A minibinder against a ribosome-associated protein from Allisonella

An arginine flanked by lysines marks the binding site on this ribosome-associated protein from Allisonella. Its positively charged loop is joined at the site by a second loop, bearing tyrosine, isoleucine and glutamine, and by a helix with more lysines. The binder has 92 residues. All structures and binding effects described here are predicted by computation, and none is measured in the laboratory.

Target sequence: MKQWTIRGEYIQLDQLLKKYDVISSGGQIGSYLAENEVTLNGTPVHEKRKKIRPGDTLRLSGEDIQILGED

Starting binder: QIVIEPDADEKIPPRIDRALDYTDDRVEALLKNGEIRPGGTVQIDYTDGNNTYTADVEVSPGAAEDEYRLRVAITDKGVILVFNDNLVVPPQ

Predicted structure:
């Protein structure tokens, strides 16, 4: 399972995808969500700024990503 | 003055959504260009058709080197909407 790290309490979905180069800018998040299935802990996500926290499992178009905290 | 802190996890009006997107892009550009640094406030104006919004943005250091904390205050129909969000500014 791929692992992504975040620092702090949370990061918004649009910023997380920008951080890991899934999208190039925040403006692309709308198109991405329209064209790709995204789930958080098994629940579909449609909110551009959904808060993602350490311990969450994010699924992007069939790929599971474990979200981990970092100092 | 009425201040509301909407939950960004919830659906927000498209006009406010676009203003936030624009604000993020402008703040990112200003940080990359060195025109602003964390520790201050910047004012961003956004026009969408006949609607004009002013965002007052407090920019603080984030949890990581390429990350910042934004407190964005937008006045909409006499109400101040406050959003507390992270902004990732990737290197080129």
């Amino acid at each position: 399972m791929k692992q992504w790290t975040i620092r702090g309490e949370y990061i918004q979905l649009d910023q997380l995808l920008k951080k890991y180069d899934v999208i190039s800018s925040g403006g692309q998040i709308g198109s991405y969500l329209a064209e790709n299935e995204v789930t958080l802990n098994g629940t579909p996500v449609h909110e551009k700024r959904k808060k993602i926290r350490p311990g969450d499992t994010l699924r992007l178009s069939g790929e599971d990503i474990q979200i981990l905290g970092e100092d | 003055q009425i201040v509301i802190e909407p939950d960004a996890d919830e659906k927000i009006p498209p006009r406010i959504d676009r203003a936030l997107d624009y604000t993020d892009d402008r703040v990112e550009a200003l940080l990359k260009n060195g025109e602003i640094r964390p520790g201050g406030t910047v004012q961003i104006d956004y026009t969408d058709g006949n609607n004009t919004y002013t965002a007052d943005v407090e920019v603080s250091p984030g949890a990581a080197e390429d990350e910042y904390r934004l407190r964005v205050a937008i006045t909409d129909k006499g109400v101040i909407l406050v959003f507390n969000d992270n902004l990732v500014v990737p290197p080129q």

In the starting model, the binder's Asp9 loop and first helix face the target's Lys48 to Lys51. The binder's fifth strand runs past the target's Tyr10 and Gln12 to the helix carrying Gln15, Lys18 and Lys19. Each trial alters the best design so far and is compared with it.

Trial 1. Following A63W, the target is predicted to be bound far less well than by the starting design. The binder's Ala63 sits in a loop and rests against the target's Arg7. With tryptophan there, no reliable arrangement of the two proteins emerges. Tryptophan can stack on arginine, but its large rings may not fit this spot. Ala63 stays.

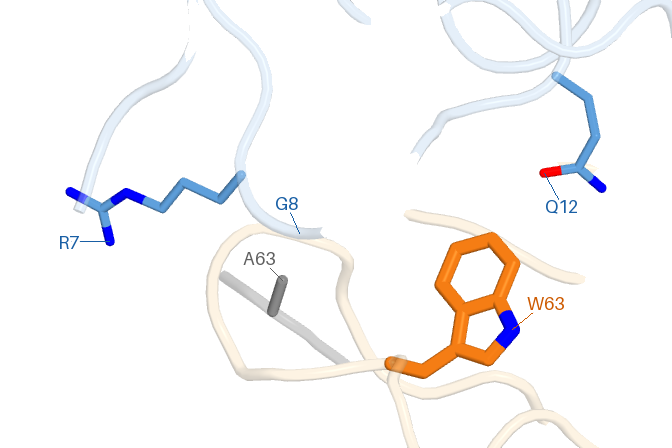
A63W laid onto the earlier pose near target Arg7, Gly8 and Gln12, with the old side chain gray, the new one orange and target residues blue. Dashes in these pictures mark polar contacts in a single prediction; the text counts only contacts that most of the models share.

Trial 2. D9N+L87I appears, in the model, to impair binding severely. The binder's Asp9 lies against the target's Lys50 and Lys51 and hydrogen-bonds to the Lys51 backbone, whereas asparagine keeps only the Lys50 contact. On the fifth strand, Leu87 grazes the target's Gln15 and Lys18, while isoleucine settles against Gln15. Binder Ala8 loses its contact with target Arg49, and binder Arg69 and Asn86 lose hydrogen bonds to Tyr10. Removing negative charge beside lysines is a plausible cause, but the two changes cannot be separated. Both are dropped.

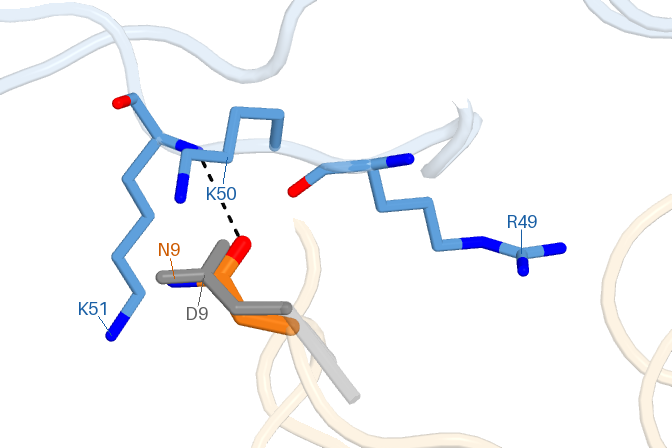
D9N beside target Arg49, Lys50 and Lys51.

Trial 3. The model's output for L20V is greatly impaired binding. Leu20, in the binder's first helix, leans on the target's Arg49, and the valine variant has no dependable placement. Arginine has a hydrocarbon stem that suits a nonpolar neighbor. Valine may be too short to reach it, and is also less comfortable in a helix. Leu20 is retained.

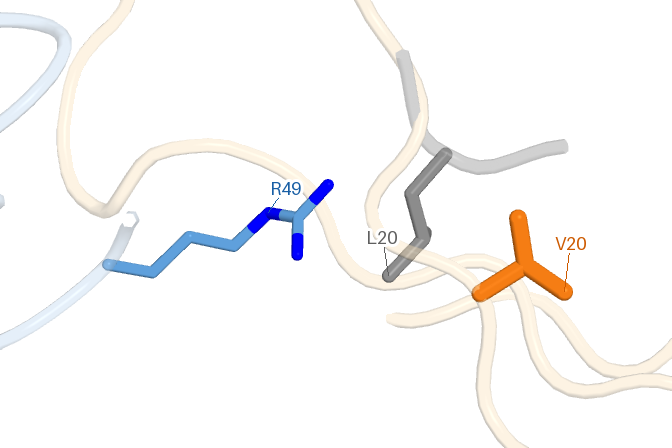
L20V laid onto the earlier pose beside target Arg49.

Trial 4. The predicted interaction of the D17Q variant loses strength against the best design so far. Asp17, in the same binder helix, forms salt bridges with the target's Lys48 and Arg49, while neutral glutamine only brushes Arg49. Binder Asp9 and Asp85 pick up salt bridges to Lys50 and Arg49 respectively, but these apparently do not compensate. Negative charge seems to matter at this particular position, and Asp17 stays.

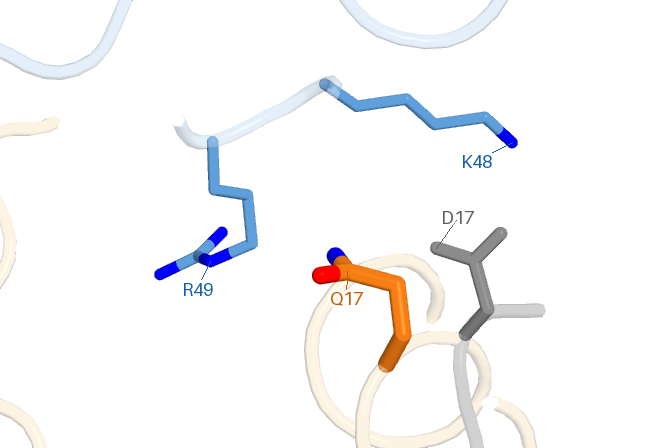
D17Q beside target Lys48 and Arg49.

Trial 5. On this prediction, N86Q would make binding stronger. Asn86, on the binder's fifth strand, hydrogen-bonds to the target's Gln12 and to the backbone of Tyr10. Glutamine bonds to the backbone of both residues, keeps its own main-chain bond to Gln12, and lies snugly along Tyr10, Ile11 and Gln12. Its extra methylene probably lets it cover the loop while still presenting an amide. The gain comes although the binder loses the Ala8 contact with Arg49 and the Arg69 bond to Tyr10. N86Q is carried forward.

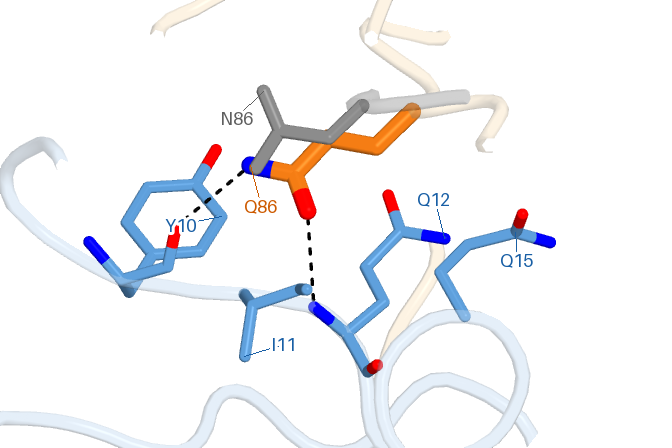
N86Q among target Tyr10, Ile11, Gln12 and Gln15.

Trial 6. Following A8P+A63F, the target is expected to be bound much more weakly than by the best design so far. Both changes lie in binder loops, where Ala8 skims the target's Arg49 and Ala63 meets Arg7. The variant yields no trustworthy complex. A second aromatic residue at position 63 recalls trial 1, although the proline could also contribute. Neither change is kept.

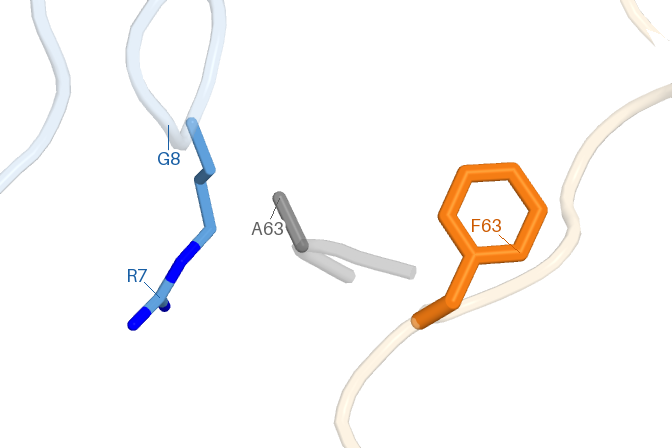
A63F laid onto the earlier pose near target Arg7 and Gly8.

Trial 7. L20K+Q86E appears to impair modelled binding sharply. The binder's Lys20 still lies against the target's Arg49, but now brings a like charge close to it. Glu86 keeps only its main-chain bond to Gln12, losing the packing and the other hydrogen bonds of glutamine. Unlike an amide, a carboxylate cannot donate a hydrogen bond to a backbone carbonyl. Either change could account for the decline, and both are discarded.

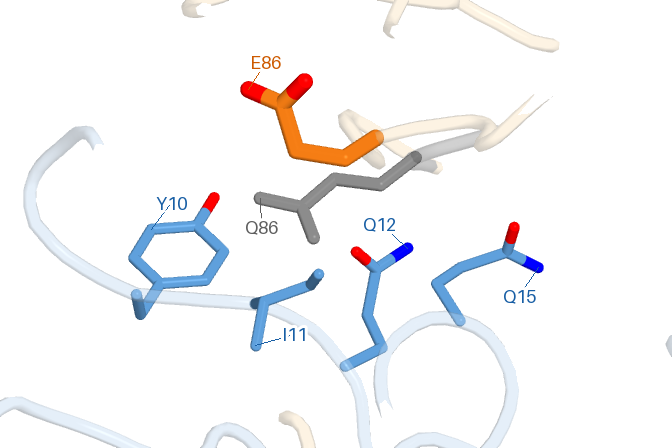
Q86E among target Tyr10, Ile11, Gln12 and Gln15.

Trial 8. For A63D+L87W, the model returns heavily impaired binding. The binder's Asp63 touches the target's Arg7, as alanine does, but forms no salt bridge. Trp87 makes only glancing contact with Gln15 despite its size. The binder shifts on the target, and its Gln86 no longer packs against Tyr10 and Ile11. That displacement may explain the loss, though it cannot be assigned to either change. The pair is set aside.

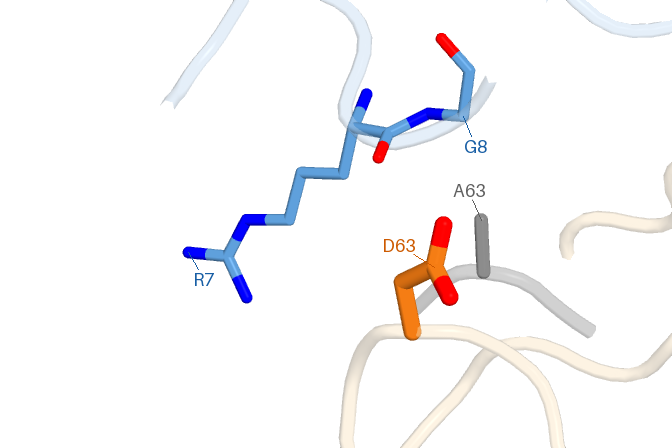
A63D near target Arg7 and Gly8.

Trial 9. The computed interaction of the N51T+Q86N variant loses strength against the best design so far. Binder position 51 lies in a loop and has no lasting target contact with either side chain. Asn86 still engages the target's Ile11 and Gln12 but no longer reaches Tyr10. The result agrees with the preference for glutamine in trial 5, although an indirect effect of threonine remains possible. Asn51 and Gln86 stay.

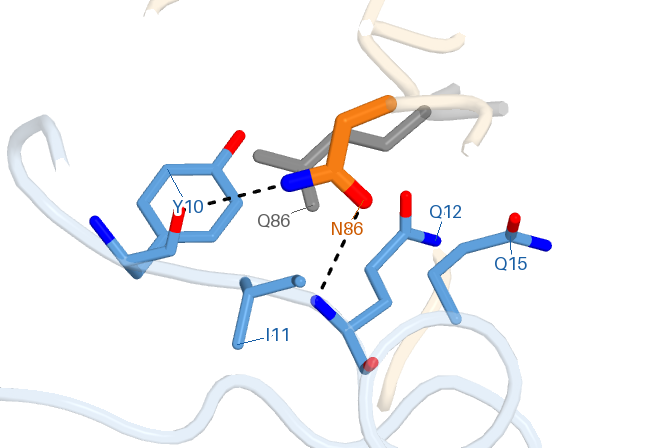
Q86N among target Tyr10, Ile11, Gln12 and Gln15.

Trial 10. On this prediction, I74L+Q86L would make binding far weaker. Position 74, on the binder's fourth strand, has no persistent target contact before or after. Leu86 rests on the target's Ile11 and keeps the main-chain bond to Gln12, but its side chain cannot hydrogen-bond and it loses Tyr10. Nonpolar bulk seems a poor substitute for the amide, though I74L might also disturb the fold. Neither is adopted.

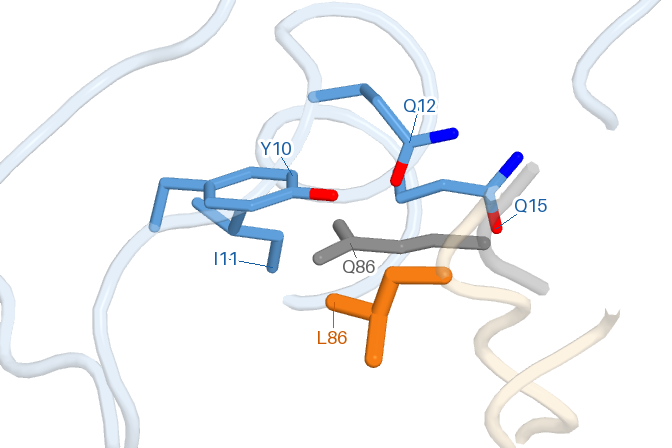
Q86L among target Tyr10, Ile11, Gln12 and Gln15.

Trial 11. Following D9S+D21Y, the target is predicted to be held far more weakly. In the best design so far, binder Asp9 nestles against the target's Arg49, Lys50 and Lys51, while Asp21, in the first helix, forms salt bridges with Lys48 and Arg49. The variant cannot be placed with confidence. Both changes remove negative charge facing this basic loop, a likely shared liability, and both aspartates are retained.

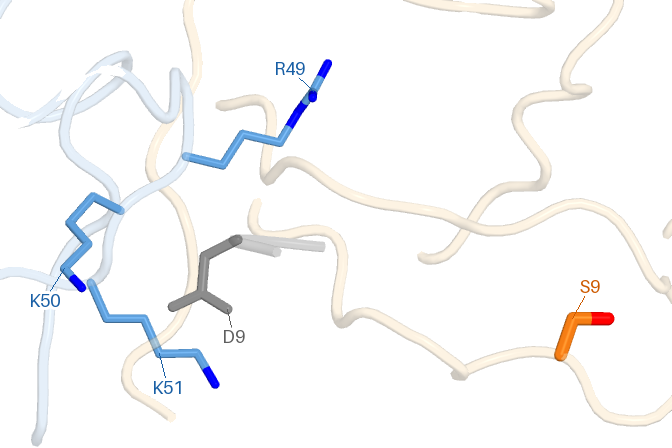
D9S laid onto the earlier pose beside target Arg49, Lys50 and Lys51.

Trial 12. D9E+D21V appears to impair predicted binding greatly. Again no convincing complex forms. Glutamate preserves the charge at binder position 9 but lengthens the side chain, while valine cannot replace the salt bridges from Asp21 to the target's Lys48 and Arg49. Keeping the charge at position 9 is therefore not enough in this pair, though glutamate is not tested alone. Both changes are dropped.

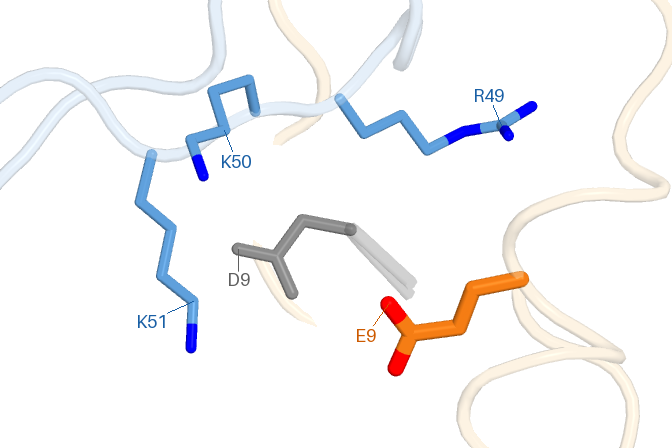
D9E laid onto the earlier pose beside target Arg49, Lys50 and Lys51.

Trial 13. The model's output for A8P+A63P is improved binding. The binder's Pro8 lightly touches the target's Gln12 and Arg49, and Pro63 rests on Arg7 as alanine does. Binder Asp17 loses some packing against Lys48. These small differences do not explain the gain, but proline restricts the backbone and may steady either loop. Since trial 6 also contains Pro8, the comparison favors proline over phenylalanine at position 63. Both prolines are carried forward, with the credit undivided.

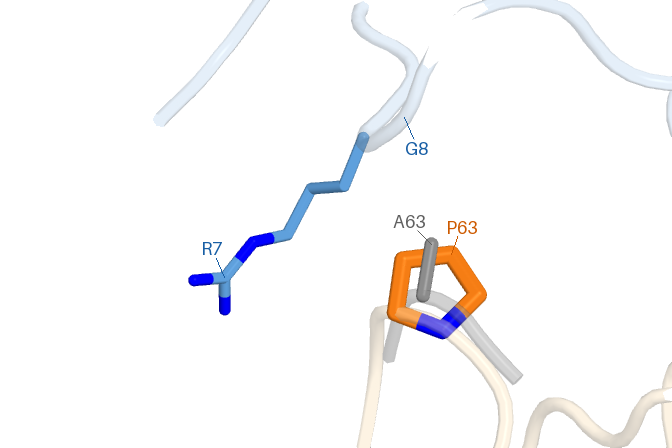
A63P near target Arg7 and Gly8.

Trial 14. The modelled interaction of the D9N variant loses much strength against the best design so far. The binder's Asp9 lies against the target's Arg49, Lys50 and Lys51, whereas Asn9 holds no stable contact. This time the change stands alone. Because the two side chains are so alike in size, the charge probably helps keep this loop against the target. Asp9 stays.

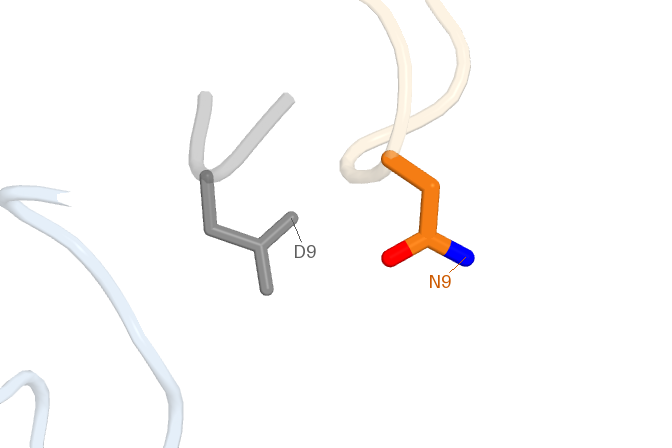
D9N with the earlier binder laid onto the new pose, and no target residue near enough to draw.

Trial 15. On this prediction, L87Q would make binding much weaker. Where the binder's Leu87 only grazes the target's Gln15 and Lys18, glutamine gains a hydrogen bond to Lys18. However, binder Pro90 loses its contact with Lys18, and Asp9 leaves Arg49 and Lys51, forming a salt bridge with Lys50 but approaching the like-charged Glu47. Leucine may help position the strand, a role its slight contacts would not reveal. It is retained.

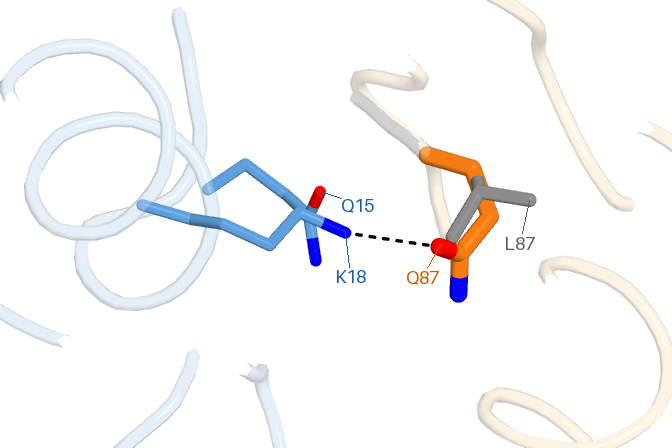
L87Q beside target Gln15 and Lys18.

Trial 16. Following V88Q, the target is expected to be bound far less well. Val88, on the binder's fifth strand, packs against the target's Gln15 and Lys19, and its backbone hydrogen-bonds to Gln15 and Lys18. The glutamine variant has no credible bound position. Compact, branched valine favors a strand and probably seats that backbone better than a long polar side chain does. Val88 stays.

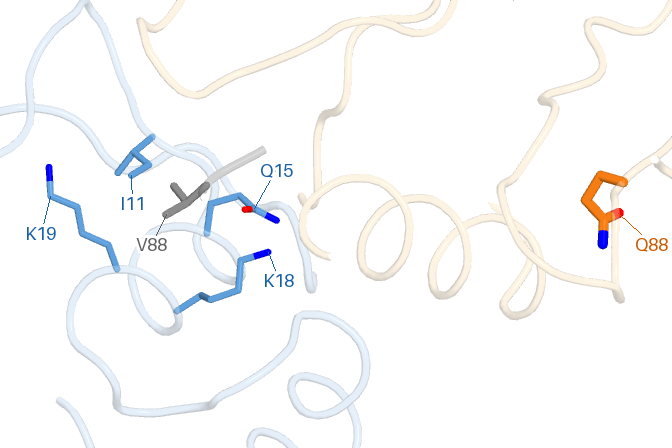
V88Q laid onto the earlier pose near target Ile11, Gln15, Lys18 and Lys19.

The best design overall is that of trial 13, carrying A8P+A63P+N86Q. It is predicted to bind far better than the starting design, with a confidently modelled interface.

Final binder: QIVIEPDPDEKIPPRIDRALDYTDDRVEALLKNGEIRPGGTVQIDYTDGNNTYTADVEVSPGPAEDEYRLRVAITDKGVILVFNDQLVVPPQ

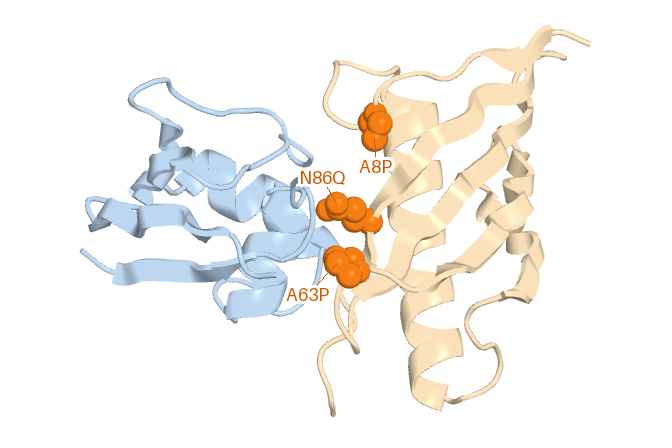
The whole final complex, with the target pale blue, the binder pale orange and side chains that differ from the start as orange spheres.

The predictions favor a binder that meets the target's basic loop with aspartates at positions 9, 17 and 21, and with leucine at 20 against Arg49. Further salt bridges in the final model join binder Asp7, Glu28 and Glu67 to target Lys51, Lys18 and Lys19 respectively, though no trial changes those positions. Along the fifth strand, the preference is for glutamine at 86, combining packing with hydrogen bonds to the backbone of the Tyr10 to Gln12 loop, followed by nonpolar Leu87 and compact Val88. Prolines at 8 and 63 are favored as a pair.

The predictions disfavor removing charge from Asp9 or Asp17, shortening Leu20, placing a large aromatic residue opposite the target's Arg7, and putting glutamine at 87 or 88. On the weaker evidence of paired changes, they also count against a positive charge facing Arg49, a neutral residue at 21, and an acidic or purely nonpolar side chain at 86.